Side-chain substitutions in an antibody Fv against FhaB

The site on FhaB, an FHA domain-containing protein from Planctomycetota, posed a mixed chemical problem. Acidic side chains lay beside a loop made largely of glycine, alanine and proline, with a phenylalanine in its middle. An antibody had to accommodate charged groups, which are costly to remove from water, next to a stretch of nonpolar carbon and backbone. All structures and binding effects described here were computed, and none was measured.

Target sequence: MAEYGQLVPTGGGDSISLKKDKLLVGRRESCDIVLRFANVSSQHALLTLEAGYWFCKDLGSRNGTKVENLRISRKRLDPGTVIAFAKHAYTVDYDPEALGAFGAPPPDDDHMEEVLRRGLMDRAGLSRRDDKDPFANRNLADDD

Starting Fv: VH: QITLKESGPTLVKPTQTLTLTCTVSGFSVSFNGVHWIRQPPGKALEWLGVIWFNDEKRYNAAFMSRLTITKDNSKNQVVLTMNNMDPVDTATYYCARLSRHYSSFAYWGQGTLVTVSS VL: DIQMTQSPSSLSASVGDRVTITCKASQDIGSWFAWYQQKPGKAPKLLIYDATSRATGVPDRFSGSGYGTDFTFTISSLQPEDIATYFCQQVYELPTTFGQGTKLEIK

The predicted pose of the binder on its target:
Amino acid sequence: MAEYGQLVPTGGGDSISLKKDKLLVGRRESCDIVLRFANVSSQHALLTLEAGYWFCKDLGSRNGTKVENLRISRKRLDPGTVIAFAKHAYTVDYDPEALGAFGAPPPDDDHMEEVLRRGLMDRAGLSRRDDKDPFANRNLADDD
Amino acid sequence: QITLKESGPTLVKPTQTLTLTCTVSGFSVSFNGVHWIRQPPGKALEWLGVIWFNDEKRYNAAFMSRLTITKDNSKNQVVLTMNNMDPVDTATYYCARLSRHYSSFAYWGQGTLVTVSS
Amino acid sequence: DIQMTQSPSSLSASVGDRVTITCKASQDIGSWFAWYQQKPGKAPKLLIYDATSRATGVPDRFSGSGYGTDFTFTISSLQPEDIATYFCQQVYELPTTFGQGTKLEIK
Repeated sequence: MAEYGQLVPTGGGDSISLKKDKLLVGRRESCDIVLRFANVSSQHALLTLEAGYWFCKDLGSRNGTKVENLRISRKRLDPGTVIAFAKHAYTVDYDPEALGAFGAPPPDDDHMEEVLRRGLMDRAGLSRRDDKDPFANRNLADDD
Repeated sequence: QITLKESGPTLVKPTQTLTLTCTVSGFSVSFNGVHWIRQPPGKALEWLGVIWFNDEKRYNAAFMSRLTITKDNSKNQVVLTMNNMDPVDTATYYCARLSRHYSSFAYWGQGTLVTVSS
Repeated sequence: DIQMTQSPSSLSASVGDRVTITCKASQDIGSWFAWYQQKPGKAPKLLIYDATSRATGVPDRFSGSGYGTDFTFTISSLQPEDIATYFCQQVYELPTTFGQGTKLEIK
């Protein structure tokens, strides 16, 4: 199967390939992504691919999961953003269209919370398609 | 350069199955979704479906019962199969790909006219 | 499914005229919207993406405006080579849907 993207450590080192559409992140060796650090919970977070986008759900971790330095419970990971499991930070690198994305990105929260957030985002223009193409300067598949 | 080209029969009898092949170059179907879109003569474009890198598919509900899209990564080809053709299915059939920068269909094949008649 | 209602269905104008075509979505689609040009026997050509932005190589006389449900396409000074059918499209969700088209002719 083709890879579903990667996590690139911000401090350097080998990237972690996203090899399935549902990945358990944690310290325990039975996790799909094993982070061997004492401050990472045994089952720290769950990564799921939904409509071409990666989502991260914190599983009640002791030291938390942050996206762009903000603690999260469940968050869509747009390409190029930084996610941290405890203090261990990674840049999320993938192409949503290649993974099945079309049109407006799916919501971060449950239906009621998303409807309220989308209303506020649309009024402020924040729910519009991201004007940045995180792959604009990468030769992954094509020349736009 | 990115190209797509549709190939297959141009004449099909009612009740027969249509099979069209989209051959692409300049990109890989292993990393890109390919869409099928048709246009009946003088009418609006109709989106038929898409197949993505991992063989996930979405079909227009209006055609779902008789439409199958498959691909062959090694040949860089996507195949449309539509069962039980009817004269109303006469159309030009296109394969197309999104431009990531525009998030819109910037790349189209030349199209192939398929006529369904006795 | 999101319906795209385009008007007019046909239009006749003189070289140099300002041409306006409208498209209405059956629900709020933000700016997830495109305009295409299609000449006889050819595939559609993308002109406007994200409701207002011109694709590379598209002349300045072509423009788009709108947000939400109401969208407008304008040719500021019609040229002979602009004879074509023009389509709108919502790219907000699948199934992606298209307007019925506006056939543009020169008087």

Numbering ran sequentially along each chain, without an antibody scheme. In the starting model, target Phe102 sat among VH His35 and Leu98 and VL Val91, Leu94 and Thr96. VL Trp32 covered target Gly103 to Pro105, and VL Tyr92 made a backbone-to-backbone hydrogen bond with target Ala104. VH Trp52 rested on target Gly100, VH Phe53 met target Tyr4, Ala98 and Leu99, and VH Arg100 formed a salt bridge with target Asp95.

With VH S103K present, the first candidate's hold on the target was predicted to tighten. Ser103, in CDR-H3, had made no lasting contact, whereas the lysine just reached target Glu97 in a shifted pose. A long, positively charged side chain plausibly suited this acidic patch, although the contact was marginal. The candidate became the parent, the design on which subsequent substitutions were made and judged.

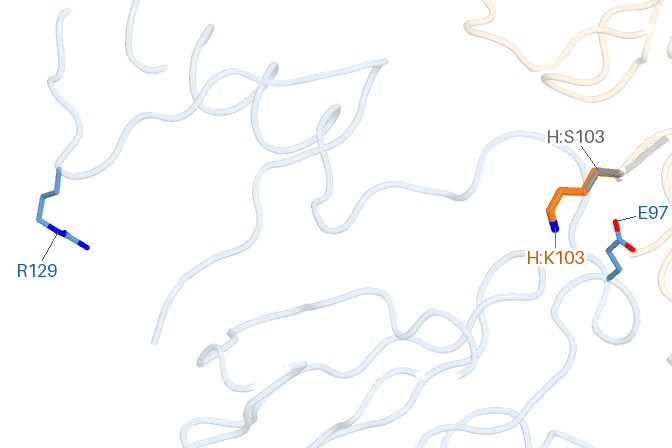
VH S103K is shown with target Glu97 and Arg129, with the old side chain in gray, the new one in orange and target residues in blue. Only one of the repeated predictions is pictured each time, with dashes for its possible hydrogen bonds; some don't hold up in repeat predictions, and the text doesn't count them.

The VH H101R candidate's modelled engagement with the target remained about steady. His101 in CDR-H3 had no regular partner, while the arginine formed a salt bridge with target Asp142. The pose moved, and VH Lys103 gained a salt bridge with target Glu97 and packing against target Pro134 and Phe135. These added contacts did not explain the flat result, and the parent was kept.

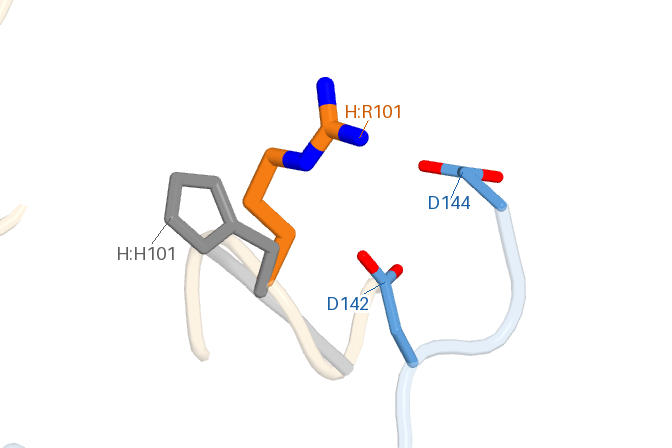
VH H101R is shown with target Asp142 and Asp144, with the parent laid onto the new pose.

Carrying VH W52F + VL W32Y, the binder was impaired in predicted binding relative to the parent. In CDR-H2, phenylalanine still lay against target Gly100, as the tryptophan had. In CDR-L1, tyrosine kept target Gly103 and Ala104 but lost Pro105, and the pose shifted. Smaller rings probably covered this loop less fully, but this candidate alone could not divide the cost between the substitutions. Neither was retained.

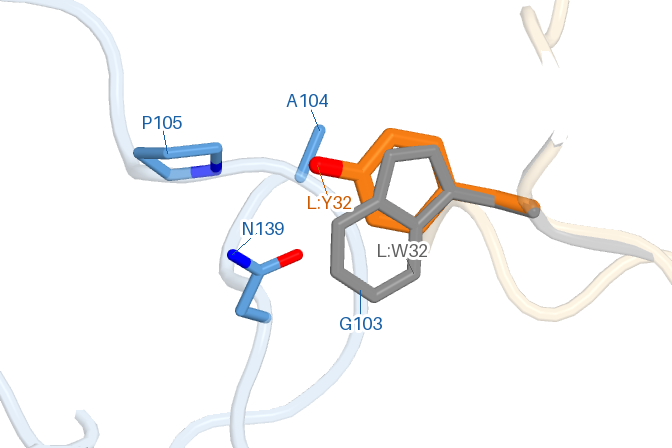
VL W32Y is shown with target Gly103, Ala104, Pro105 and Asn139, with the parent laid onto the new pose.

VH L98T was flagged as a predicted affinity gain. The parent's CDR-H3 leucine had packed against target Phe102, whereas threonine only grazed that ring and target Glu97. As the pose adjusted, VH Lys103 formed a salt bridge with Glu97. A smaller, polar residue may have been a better neighbor for the carboxylate and allowed the charges to approach, outweighing the lost packing. This candidate became the parent.

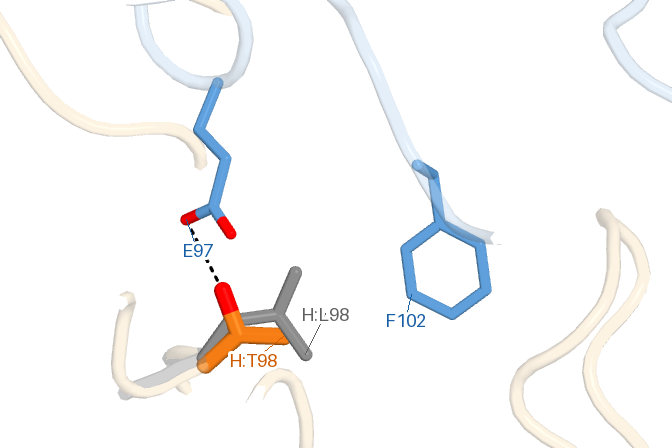
VH L98T is shown with target Glu97 and Phe102, with the preceding design laid onto the new pose.

With VH H35F + VH R58D present, the binder's hold was predicted to loosen greatly. His35 in CDR-H1 had packed against target Phe102, and Arg58 in CDR-H2 had no consistent target contact. The candidate could not be placed reliably, so its contacts were unknown. A larger ring might have crowded Phe102, or the charge reversal might have been unfavorable toward an acidic target. The effects were not separated, and both substitutions were dropped.

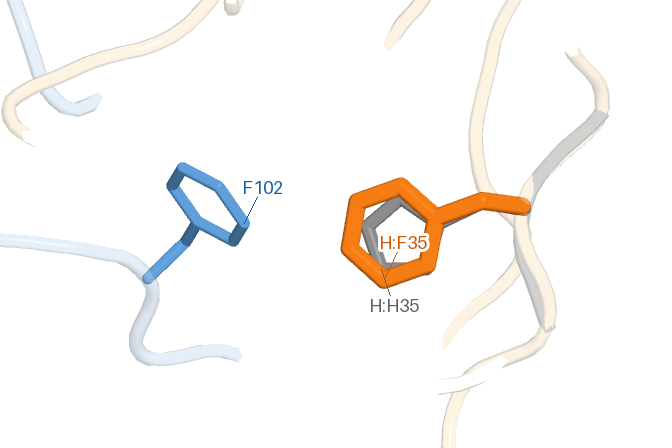
VH H35F is shown with target Phe102, with the candidate laid onto the parent's pose.

The VH F105L + VL W32S candidate's computed engagement faded sharply. In the parent, VH Phe105 in CDR-H3 had brushed target Phe102, while VL Trp32 spanned target Gly103, Ala104 and Pro105. No dependable pose emerged for the candidate. Serine offered little to replace the broad face of an indole, a plausible cause of the loss, though removing the VH ring could also have contributed. The parent stood.

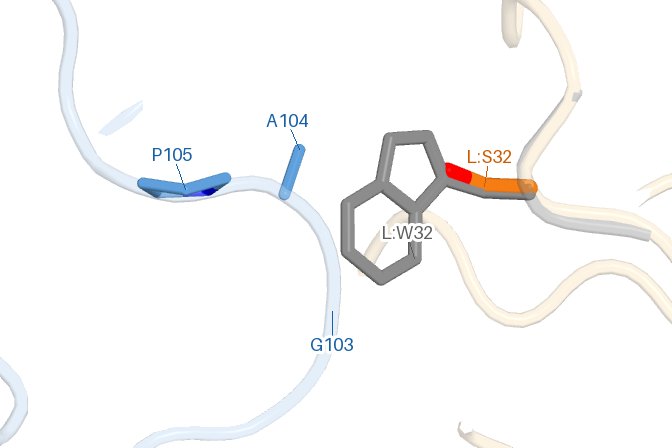
VL W32S is shown with target Gly103, Ala104 and Pro105, with the candidate laid onto the parent's pose.

Carrying VL W32Y alone, the binder was expected to bind less well than the parent. Tyrosine again lay along target Gly103 and Ala104 without the tryptophan's contact with Pro105. Isolating the substitution suggested that aromatic character was insufficient here, and that the reach of the fused rings toward the proline mattered. The tryptophan stayed.

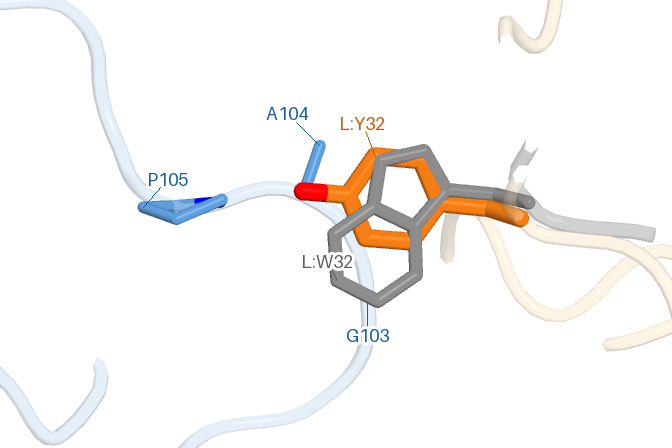
VL W32Y is shown with target Gly103, Ala104 and Pro105.

VL W32Y + VL E93K was flagged as a predicted affinity loss. The tyrosine once more gave up target Pro105, while lysine in CDR-L3 skimmed target Phe102 just as the glutamate had. The salt bridge between VH Lys103 and target Glu97 also disappeared. The tyrosine could have accounted for the decline, and the added positive charge did not rescue it. Neither substitution went forward.

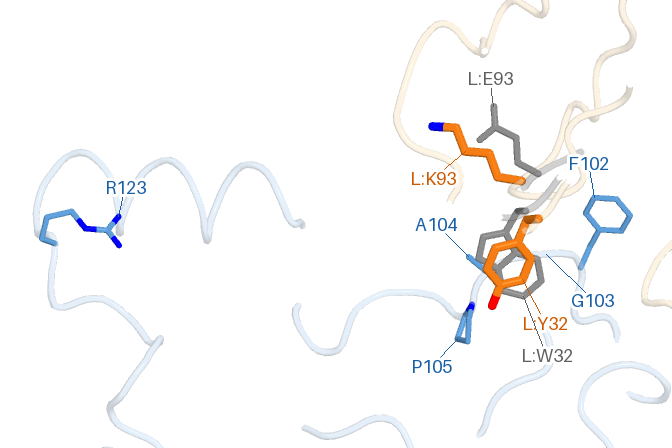
VL W32Y + VL E93K is shown with target Phe102, Gly103, Ala104, Pro105 and Arg123.

With VH E56D + VL L94A present, the modelled hold on the target loosened severely. VH Glu56 in CDR-H2 had no stable contact, whereas VL Leu94 in CDR-L3 had pressed against target Phe102. The candidate's placement was too uncertain to assign contacts. Cutting leucine back to alanine probably removed part of the hydrophobic wall around Phe102, although an effect of the shorter VH acid could not be excluded. The pair was set aside.

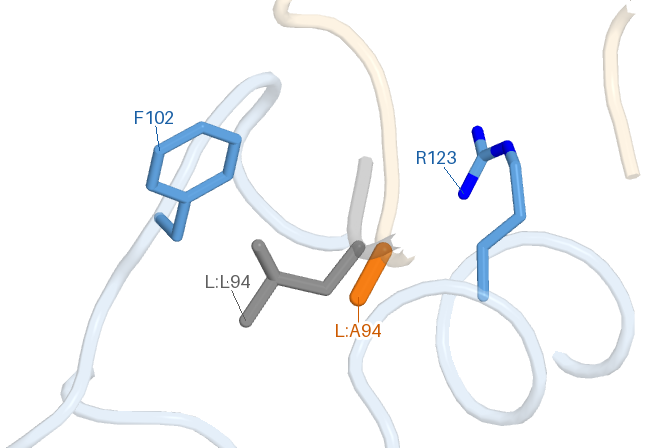
VL L94A is shown with target Phe102 and Arg123, with the candidate laid onto the parent's pose.

The VL E93D candidate's engagement was predicted to remain much the same. The pose shifted, but aspartate kept both the charge and the glancing contact that glutamate had with target Phe102. Side-chain length appeared to matter little at this position, and the parent was unchanged.

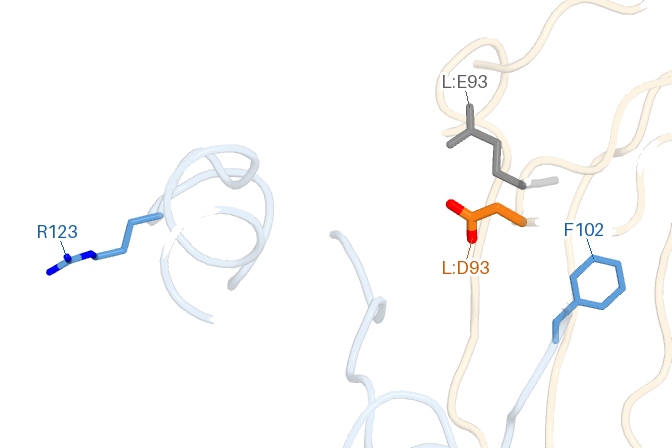
VL E93D is shown with target Phe102 and Arg123.

Carrying VH G33P + VH H101R, the binder improved on the parent in predicted binding. Neither original residue had a persistent target contact. Proline in CDR-H1 now packed against target Glu97, and the arginine lightly touched target Asp144. In the shifted pose, VH Phe105 also settled against target Phe102. Proline may have supplied contact surface while restraining a flexible loop. The earlier neutral result for H101R pointed toward the proline, but it came from a different parent, and G33P was never tested alone. The gain therefore belonged to the pair, and both entered the new parent.

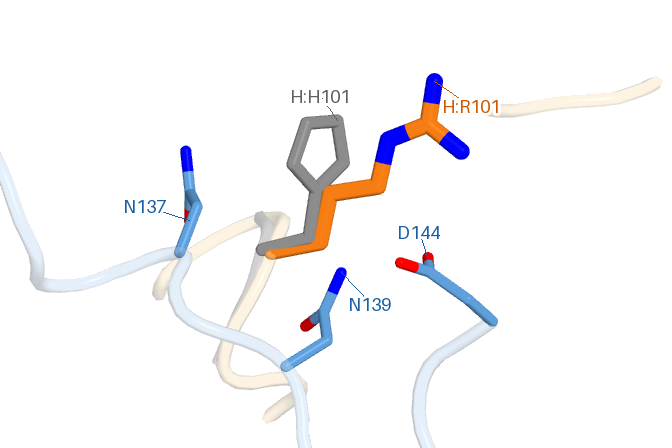
VH H101R is shown with target Asn137, Asn139 and Asp144, with the preceding design laid onto the new pose.

VH W52Y + VL S31D was flagged for a computed loss of affinity. Tyrosine preserved the tryptophan's contact with target Gly100, and neither serine nor aspartate at VL position 31, in CDR-L1, held a target contact. The pose moved, however, and VH Phe105 lost its packing against target Phe102. The smaller ring may have seated the loop differently, or the added negative charge may have been unwelcome near an acidic target. The cause remained unresolved, and the parent was kept.

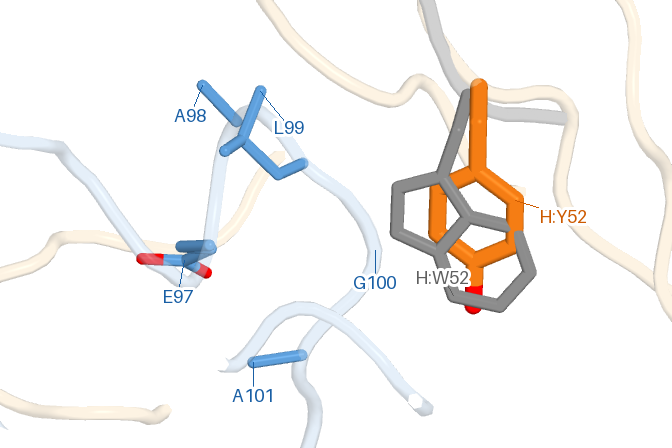
VH W52Y is shown with target Glu97, Ala98, Leu99, Gly100 and Ala101.

With VL E93R present, the binder's grip was expected to stay about level. Arginine, like glutamate, only skirted target Phe102, despite a change in pose. Tolerance of a full charge reversal suggested that this side chain contributed little to the interface. The substitution was not retained.

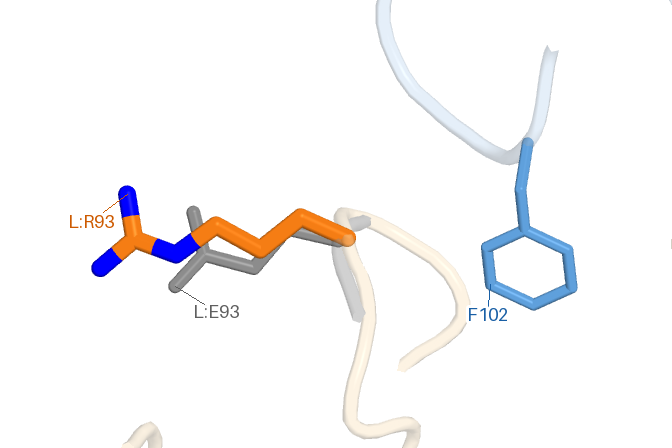
VL E93R is shown with target Phe102.

The VH R101Q candidate's predicted engagement also remained about steady. The pose shifted, and glutamine found no replacement for the arginine's faint contact with target Asp144. The positive charge thus seemed dispensable, which strengthened the inference that VH Pro33 had mattered more in the earlier pair. The parent kept its arginine.

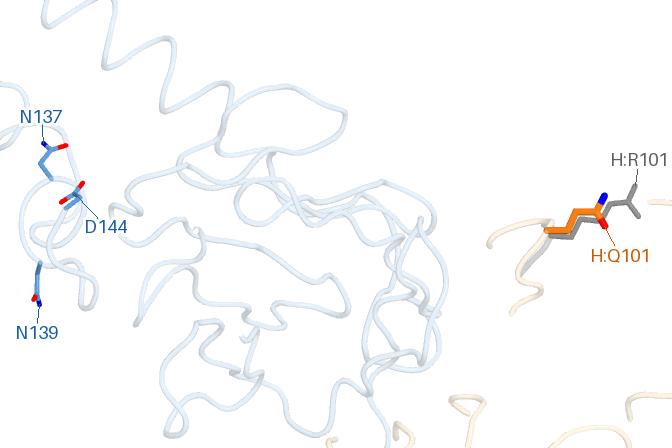
VH R101Q is shown with target Asn137, Asn139 and Asp144.

Carrying VL Y92M, the binder was essentially unchanged in modelled binding. In a shifted pose, the CDR-L3 methionine lost the tyrosine's packing against target Ala104 but preserved the backbone hydrogen bond to it. That bond required no particular side chain, which probably explained the tolerance. The parent remained in place.

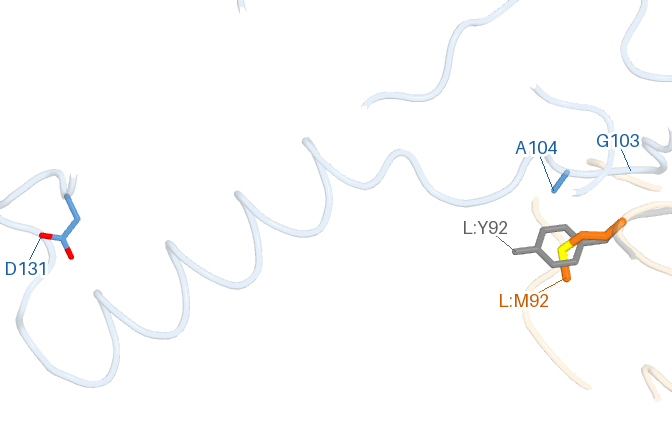
VL Y92M is shown with target Gly103, Ala104 and Asp131.

The best design overall carried VH G33P + L98T + H101R + S103K, with VL unchanged. It was predicted to bind far better than the start, and its interface was modelled with confidence.

Final Fv: VH: QITLKESGPTLVKPTQTLTLTCTVSGFSVSFNPVHWIRQPPGKALEWLGVIWFNDEKRYNAAFMSRLTITKDNSKNQVVLTMNNMDPVDTATYYCARTSRRYKSFAYWGQGTLVTVSS VL: DIQMTQSPSSLSASVGDRVTITCKASQDIGSWFAWYQQKPGKAPKLLIYDATSRATGVPDRFSGSGYGTDFTFTISSLQPEDIATYFCQQVYELPTTFGQGTKLEIK

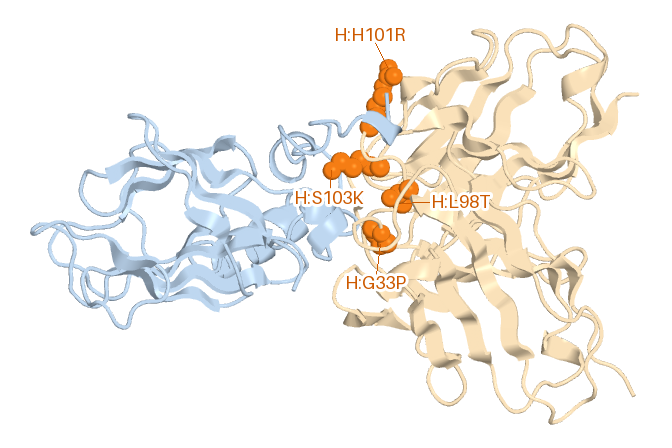
The whole final complex is shown with the target in pale blue, the binder in pale orange and the side chains that differ from the start as orange spheres.

Taken together, the predictions favored positive and small polar side chains facing the target's acidic patch. In the final model, target Glu97 formed salt bridges with VH Arg100 and Lys103, made a hydrogen bond with VH Thr98 and lay against VH Pro33. VH Arg100 also paired with target Asp95, and VH Arg97 with target Asp143. Placement appeared to matter, since arginine alone at VH position 101 or VL position 93 brought no predicted benefit.

Along the nonpolar loop, the predictions favored keeping target Phe102 enclosed by VH His35 and Phe105 and VL Val91, Leu94 and Thr96, with broad tryptophan rings at VL position 32 and, less certainly, VH position 52. VL position 93 tolerated either charge, and VL position 92 accepted methionine with its backbone hydrogen bond intact. The clearest thing to avoid was shrinking VL Trp32. On the evidence of paired substitutions only, the predictions also argued against shrinking VH Trp52 or Phe105, trimming VL Leu94, or replacing VH His35 with phenylalanine.